A single isoleucine, set in a strand of the target and open to a partner, gives this binding site its character: a greasy spot where several binder side chains can converge. The target is the HicB-family antitoxin component of a toxin-antitoxin system from Selenomonas; antitoxins of this family neutralize a partner toxin, HicA. The binder is a minibinder of 72 residues. Every structure and every change in binding described here is computed, not measured.

Target sequence: MAHLPDHYTYPAILQKIGDHYGVYFPDLPGCIATGAAADEAFAAAKEGLALHLWGMEQDGDTIPKPSAVDTLQMKQGDVLCLLDANMFSMRAEMNHRPVKKTLTIPWYLNELAEKHRLNFSQILQSALRDRLSV

Starting design: QKKPSKESKKYIKNALRGFKTFRKYANKYVGGNDDEEAIKLFLEKLVRIYGVSPVDTAILERLIKRFLRKKR

The two are predicted to dock like this:
Amino acid sequence: MAHLPDHYTYPAILQKIGDHYGVYFPDLPGCIATGAAADEAFAAAKEGLALHLWGMEQDGDTIPKPSAVDTLQMKQGDVLCLLDANMFSMRAEMNHRPVKKTLTIPWYLNELAEKHRLNFSQILQSALRDRLSV
Amino acid sequence: QKKPSKESKKYIKNALRGFKTFRKYANKYVGGNDDEEAIKLFLEKLVRIYGVSPVDTAILERLIKRFLRKKR
């Protein structure tokens, strides 16, 4: 767990597909991005790379080594770019993202809480932090 | 006809993970929250780029739809 890299770098290939652009990673099948313009497609690819790798880390998957750029087979018109993923930032973002919880409480507590305009989320978070000593 | 190989199963799992990001950006430029269109576009690209078999494509489509049903 403590030995995962903070950064990954992978070759990405940009292709024009009809009226839009696609970007894919030869080493990461299924990690595909798209955009109306090339810069949008690359921005999407950079975000997709970090998220894809984060998901692989969470599942305990083996992270493949990036291919050397001179071994890649490319079609005419393809554009090669090396893209990096900042996993320190991605892991930090994912650890703090809100999640939705659906709960039920007794009617009388709900009525009183709404009458006093209480913030259910803040109260729940405070109670959880206290119980978990965080 | 054939059951997916160990490599195809790994590919399908990774592709399902990638669909999340693809859907976000595809919906921005195809004009909405049409998940069915995003699925169609994603699978078309997988076939074109990676040569994914019809069997693997059908399995992946079913898994993506199941994933989207749980996200409701």
């Amino acid at each position: 767990m403590a030995h995962l890299p903070d950064h990954y770098t992978y070759p990405a290939i940009l292709q024009k597909i009809g009226d839009h652009y696609g970007v894919y990673f030869p080493d990461l099948p299924g990690c595909i991005a798209t955009g109306a313009a090339a810069d949008e497609a690359f921005a999407a690819a950079k975000e997709g790379l970090a998220l894809h790798l984060w998901g692989m880390e969470q599942d305990g998957d083996t992270i493949p080594k990036p291919s050397a750029v001179d071994t890649l087979q490319m079609k005419q018109g393809d554009v090669l770019c090396l893209l990096d993923a900042n996993m320190f930032s991605m892991r930090a973002e994912m650890n703090h993202r809100p999640v939705k919880k659906t709960l039920t409480i007794p009617w009388y507590l709900n009525e009183l809480a709404e009458k006093h305009r209480l913030n259910f989320s803040q109260i729940l978070q405070s109670a959880l932090r206290d119980r978990l000593s965080v | 006809q054939k059951k997916p190989s160990k490599e195809s199963k790994k590919y399908i799992k990774n592709a399902l993970r990638g669909f999340k990001t693809f859907r976000k950006y595809a919906n921005k430029y195809v004009g909405g929250n049409d998940d069915e269109e995003a699925i169609k576009l994603f699978l078309e690209k997988l076939v074109r780029i990676y040569g994914v078999s019809p069997v693997d494509t059908a399995i992946l489509e079913r898994l993506i739809k199941r994933f989207l049903r749980k996200k409701r």

The isoleucine is I32 of the target. In the starting design it meets F22 from the binder's helix 1 and F42, K45, L46 and Y50 from helix 2. I49 and Y50 also reach the target's Y24. Elsewhere the site changes character. The target's helices carry the acidic residues E47 and D59, with D61 in a nearby loop, and binder helix 1 faces them with K13, R17, K24 and Y25. Between the two regions lie small or flat surfaces: G48, H52, P29 and G35. Each variant below is compared with the working design, the best one so far.

## Variant 1: G18L

The edit replaces a glycine in the middle of binder helix 1. G18 makes only slight contact with the target's G30 and H52. Leucine brings a much larger, hydrophobic side chain to the same place.

Within the binder, the G18L change is predicted to decrease its affinity for the target, and the working design stays as it was. The model does not settle the variant firmly enough for new contacts to be read. One plausible reason is size: a position this close to the target may have little room for leucine.

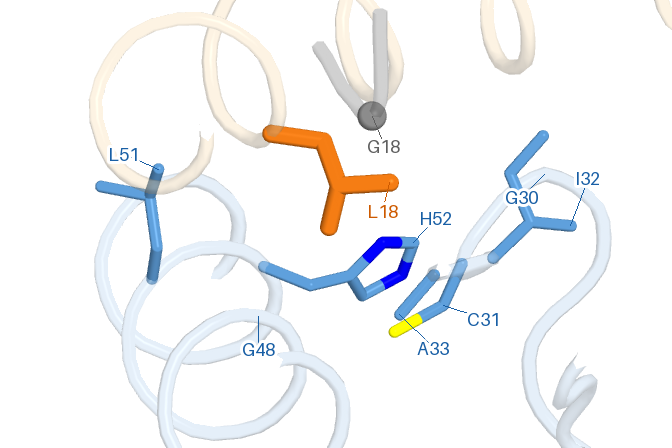
G18L in close-up, with the old side chain in gray, the new one in orange and target residues including G30, I32 and H52 in blue. Only one of the repeated predictions is pictured each time, with dashes for its possible hydrogen bonds; some don't hold up in repeat predictions, and the text doesn't count them.

## Variant 2: Y11F and R17A

Both edits are in helix 1. Y11 packs against the target's P29, and Y11F removes only its hydroxyl. R17 does more: it lies against H52, G55 and M56 and forms a salt bridge with D59. R17A cuts it back to a methyl group.

Y11F with R17A: probably a worse binder. The working design is kept. No new contacts can be read with confidence. The loss of a positive charge beside D59 may contribute, but the two edits are not separated.

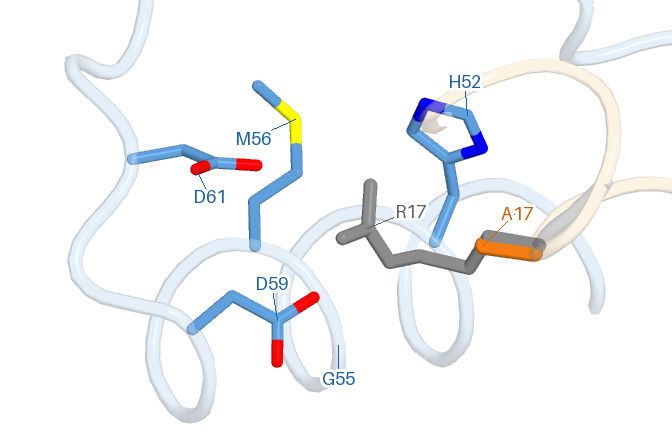
R17A laid onto the earlier design's pose, with the target's H52, G55, M56, D59 and D61.

## Variant 3: Y11F and T21W

Y11F returns, now beside T21W. T21 sits one helical turn after R17 and packs on the target's G48. Tryptophan is far larger than threonine.

According to the prediction, this variant binds the target worse than the working design, which carries on unchanged. The predicted placement is too uncertain to show what W21 touches. Tryptophan may simply be too bulky next to the target's helix, though Y11F could share the blame.

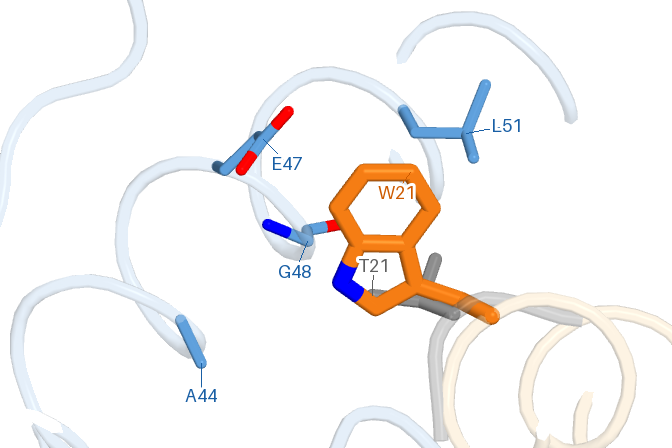
T21W in close-up, with the target's A44, E47, G48 and L51.

## Variant 4: Y29N

Y29 lies toward the end of helix 1, where its ring rests on the target's G35. The edit puts a short, polar asparagine there, and nothing else changes.

There is reason to expect that Y29N makes binding to the target weaker, so the working design remains. The new side chain has no reliably modelled position. The likely cost is the broad aromatic surface of tyrosine, which asparagine cannot replace.

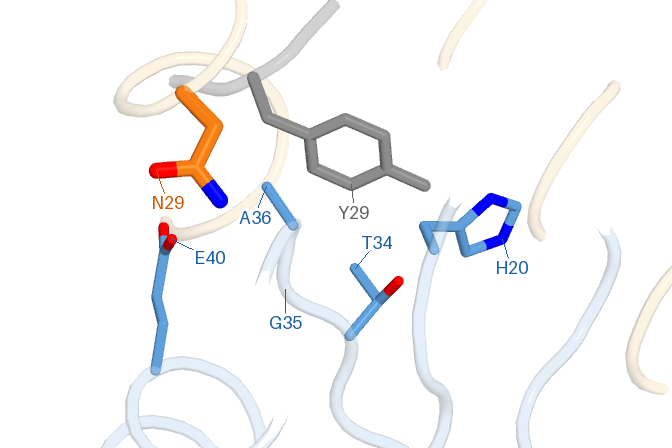
Y29N laid onto the earlier design's pose, with target residues including H20, G35 and E40.

## Variant 5: R17H, F22T and A26Y

Three helix 1 positions change together. R17 has the contacts described above, including the salt bridge with D59. F22 packs on the target's I32 and T34. A26, one turn further on, only grazes T34. The edits give a shorter, more weakly basic side chain at 17, a small polar one at 22 and a large aromatic one at 26.

Within the binder, this set of changes is predicted to decrease its affinity for the target, and the working design is retained. The resulting contacts are not clear. Threonine offers I32 much less hydrophobic surface than phenylalanine, a possible factor that the triple edit cannot isolate.

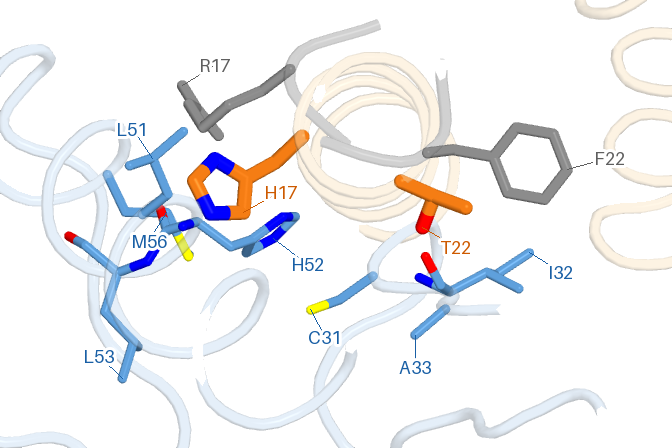
R17H and F22T laid onto the earlier design's pose, with target residues including I32, H52 and M56.

## Variant 6: R17Y and L46V

R17Y exchanges the arginine that pairs with D59 for a neutral aromatic residue. L46V trims a helix 2 leucine that packs on the target's I32.

R17Y with L46V: probably a worse binder. Nothing is carried forward. The model leaves the new contacts unresolved. Tyrosine has bulk but no positive charge to offer D59, which may matter here; the smaller valine may matter too.

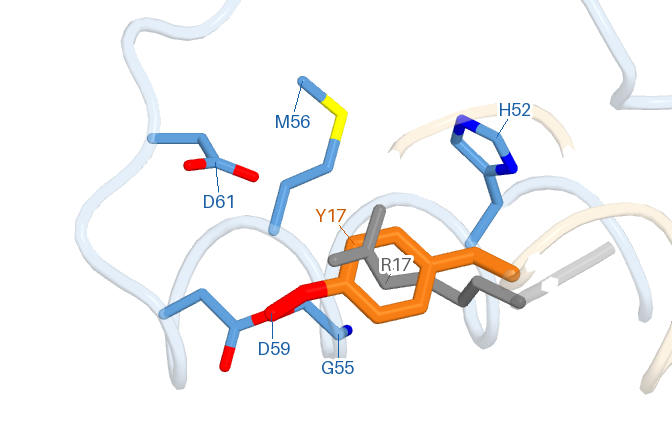
R17Y in close-up, with the target's H52, G55, M56, D59 and D61.

## Variant 7: K13M, R17V and Y29H

K13 sits one turn before R17 and forms a salt bridge with the target's D61. K13M and R17V therefore replace two basic side chains with neutral, hydrophobic ones. Y29H swaps the tyrosine on G35 for a smaller ring.

According to the prediction, the triple variant binds the target worse than the working design, which stays in place. Its interface cannot be described reliably. Removing two positive charges opposite D59 and D61 is a reasonable suspect, but Y29H also changes.

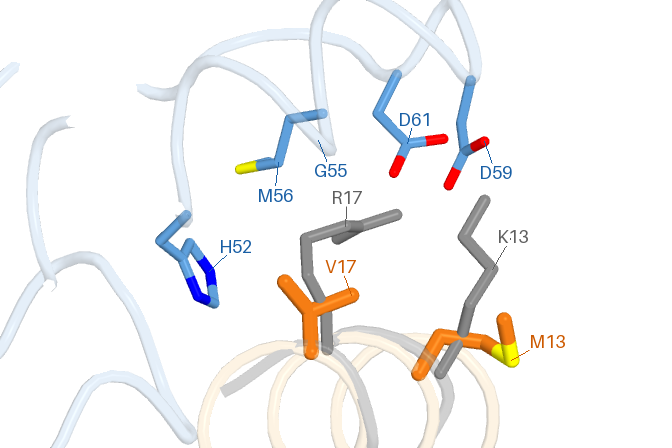
R17V and K13M laid onto the earlier design's pose, with the target's H52, G55, M56, D59 and D61.

## Variant 8: R17W and Y25M

R17W places the largest aromatic side chain where arginine meets H52, G55, M56 and D59. Y25, two turns further along helix 1, packs on the target's A44 and E47 and hydrogen-bonds to E47; Y25M makes it flexible and nonpolar.

There is reason to expect that the pair makes binding to the target weaker, and the working design holds. No trustworthy new contacts emerge. As with the other neutral residues at 17, tryptophan cannot pair with D59, though the effect of Y25M is not separated.

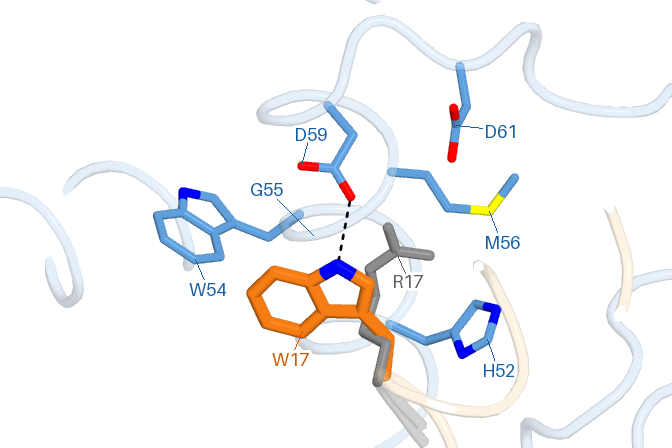
R17W in close-up, with target residues including H52, G55, M56 and D59.

## Variant 9: I49F

The edit moves to helix 2. I49 packs on the target's Y24, and phenylalanine replaces its branched side chain with a larger, flat ring.

Within the binder, the I49F change is predicted to increase its affinity for the target by a large margin, so F49 joins the working design. F49 now packs on Q15, I17, G22, Y24 and I32. Nearby, R48 gains a hydrogen bond to Q15 and packing on I17, and Y50 gains packing on F25. The ring's greater hydrophobic surface probably accounts for much of the gain.

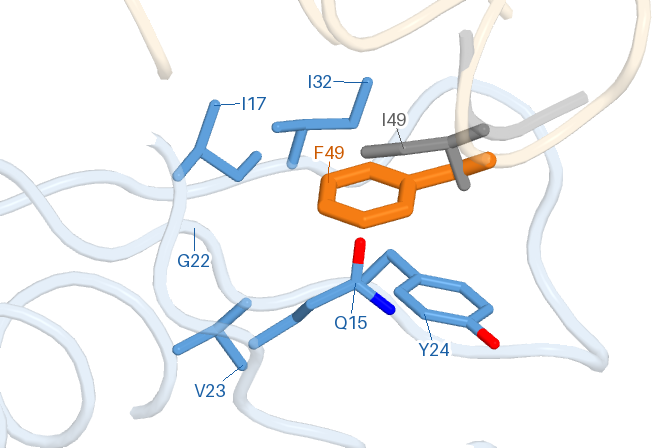
I49F in close-up, with target residues including Q15, I17, Y24 and I32.

## Variant 10: R48Q

R48 neighbors the new F49 and now hydrogen-bonds to the target's Q15 while packing on I17. Glutamine is shorter and uncharged.

R48Q: probably a worse binder. R48 is kept. The hydrogen bond to Q15 survives, but the packing on I17 disappears; Y29 picks up contact with H20. The lost reach over I17 is the likeliest cost.

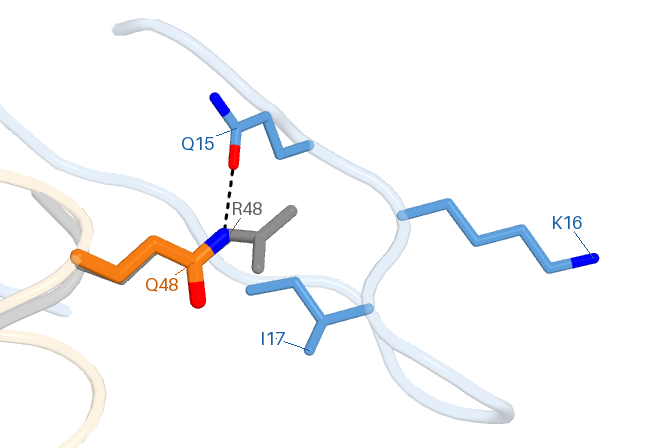
R48Q in close-up, with the target's Q15, K16 and I17.

## Variant 11: A15L and T21I

Two helix 1 side chains grow more hydrophobic. A15 only brushes the target's P29 and G30, while T21 packs on G48.

According to the prediction, this variant binds the target better than the working design, and both edits are carried forward. L15 packs on P29, and I21 packs on L51 and H52. K45 loses its packing on I17. Added hydrophobic contact is a sensible explanation, but the shares of the two edits are unknown.

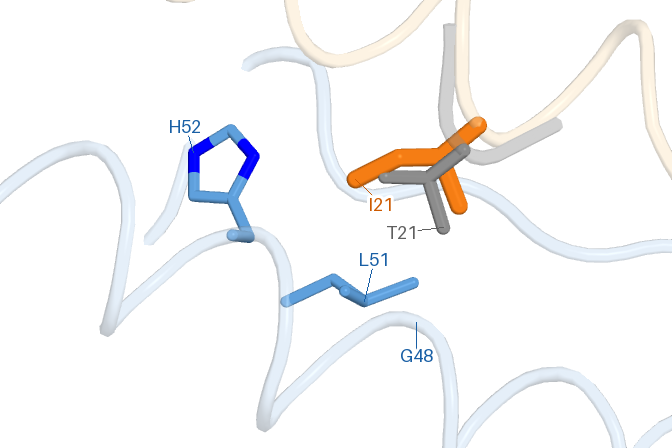
T21I in close-up, with the target's G48, L51 and H52.

## Variant 12: F42Y

F42, in helix 2, packs on the target's I32. The edit keeps the ring and adds a hydroxyl.

There is reason to expect that F42Y makes binding to the target neither stronger nor weaker, to within a small difference, and F42 stays. Y42 still packs on I32, adds packing on G30 and hydrogen-bonds to the backbone of G30. I21 also regains contact with G48. The contacts alone do not explain why these additions bring no predicted gain.

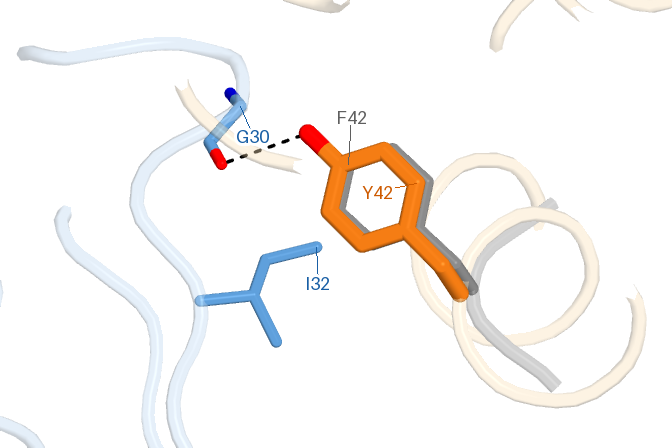
F42Y in close-up, with the target's G30 and I32.

## Variant 13: F22L

F22 packs on the target's I32 and T34. Leucine is also hydrophobic, but smaller and without a ring.

Within the binder, the F22L change is predicted to decrease its affinity for the target, and F22 remains. L22 keeps T34 but loses I32, and F42 loses I32 as well. V30 gains H20 and K45 gains T34. The smaller side chain probably covers I32 less well.

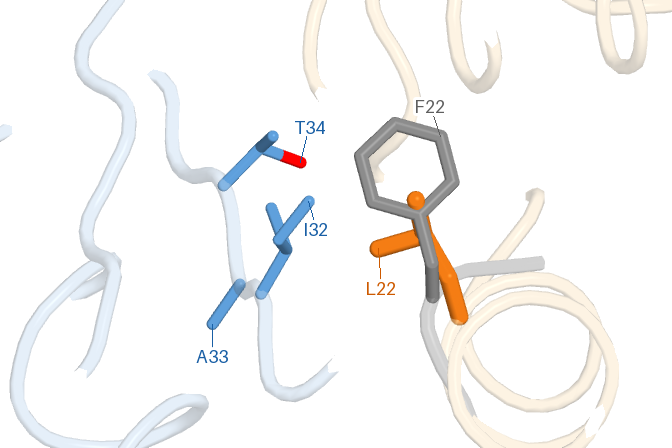
F22L in close-up, with the target's I32, A33 and T34.

## Variant 14: N14Q and F42E

N14 in helix 1 now makes only light contact with the target's P29, G30, H52, M56 and D61; N14Q lengthens it. F42E replaces the ring on I32 with a negatively charged side chain.

N14Q with F42E: probably a far worse binder. The working design is untouched. The modelled contacts are too uncertain to interpret. A charge is a poor match for hydrophobic I32, which makes F42E a plausible cause, though not an isolated one.

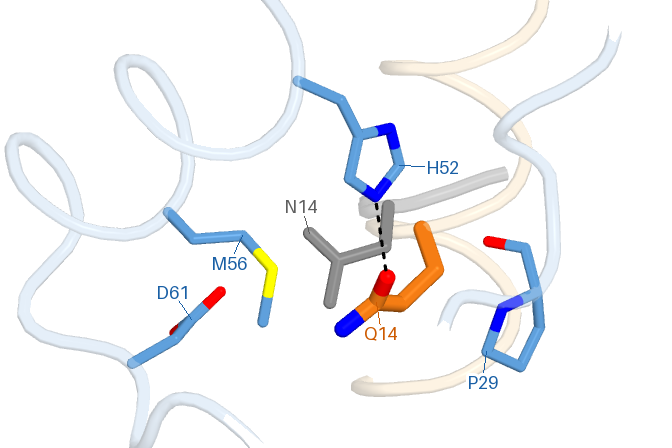
N14Q in close-up, with the target's P29, H52, M56 and D61.

## Variant 15: Y25T, K45L and R62A

Y25 packs on the target's A44 and E47 and hydrogen-bonds to E47; threonine is much smaller. K45, in helix 2, packs on I32, and leucine trades its charge for a hydrophobic side chain. R62, in helix 3, has no steady contact with the target.

According to the prediction, the triple variant binds the target better than the working design, and all three edits are carried forward. T25 barely reaches A44 and E47, while L45 packs on I17 and I32. K28 gains a salt bridge with E47, I21 touches G48 again, and Y29 shifts from G35 to A43. L45 suits its hydrophobic neighbors, but the gain cannot be assigned to one edit.

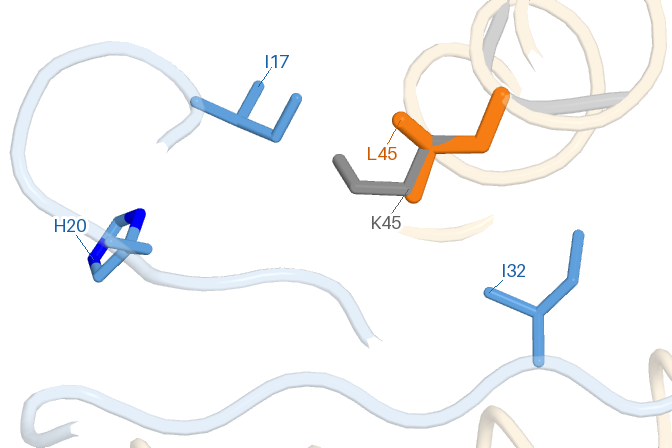
K45L in close-up, with the target's I17, H20 and I32.

## Variant 16: F42Y

The same edit is tried in the updated working design, where F42 still packs on the target's I32.

There is reason to expect that F42Y again leaves binding to the target about as strong as before, and F42 is kept. Y42 packs on G30 and I32 and hydrogen-bonds to the backbone of G30. As before, the contacts do not show why the extra bond brings no predicted benefit.

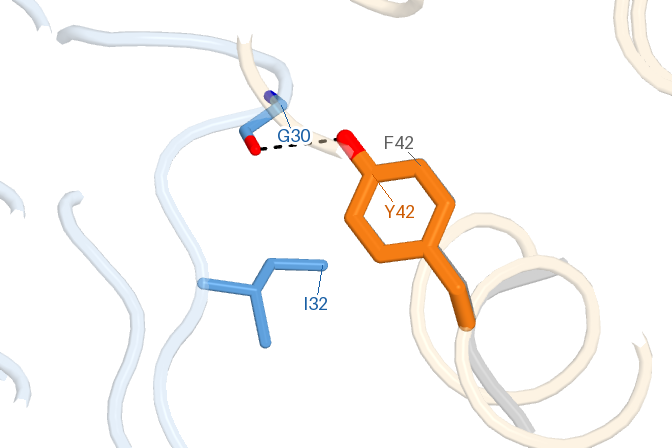
F42Y in close-up in the later design, with the target's G30 and I32.

## The best design

The overall best is the working design that carries I49F, A15L, T21I, Y25T, K45L and R62A. It is predicted to bind far better than the starting design.

Final design: QKKPSKESKKYIKNLLRGFKIFRKTANKYVGGNDDEEAIKLFLELLVRFYGVSPVDTAILEALIKRFLRKKR

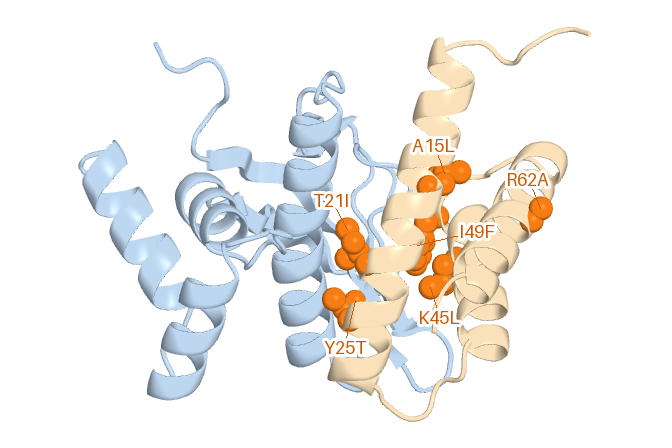
The whole final complex, with the target in pale blue, the binder in pale orange and the side chains that differ from the start as orange spheres.

## What this target wants from a binder

The predictions favor a hydrophobic, largely aromatic surface over the target's I32, I17 and Y24. Position 49 gives the clearest lesson: phenylalanine is strongly preferred to isoleucine. Position 22 favors phenylalanine over leucine, and position 42 accepts phenylalanine or tyrosine equally. Leucine at 45 fits the same pattern, though it arrives with other edits. R48 borders this patch and is best kept, since it both packs on I17 and bonds to Q15.

Facing the target's D59 and D61, the predictions favor basic side chains. All five replacements of R17 come out worse, but always alongside other edits, so the case is consistent rather than proven. K13 rests on thinner evidence. K28 pairs with E47 in the final model, but is never varied.

Along helix 1, medium-sized hydrophobic residues at 15 and 21 appear together in a better variant, while tryptophan at 21 appears in a worse one. Position 18 favors glycine over leucine, and position 29 favors tyrosine over asparagine. Position 25 remains open: threonine occurs in a gain and methionine in a loss, neither alone.

What to avoid, on these predictions, is bulk at 18, lost aromatic surface at 22 or 29, and, more tentatively, a negative charge at 42 or a neutral side chain at 17.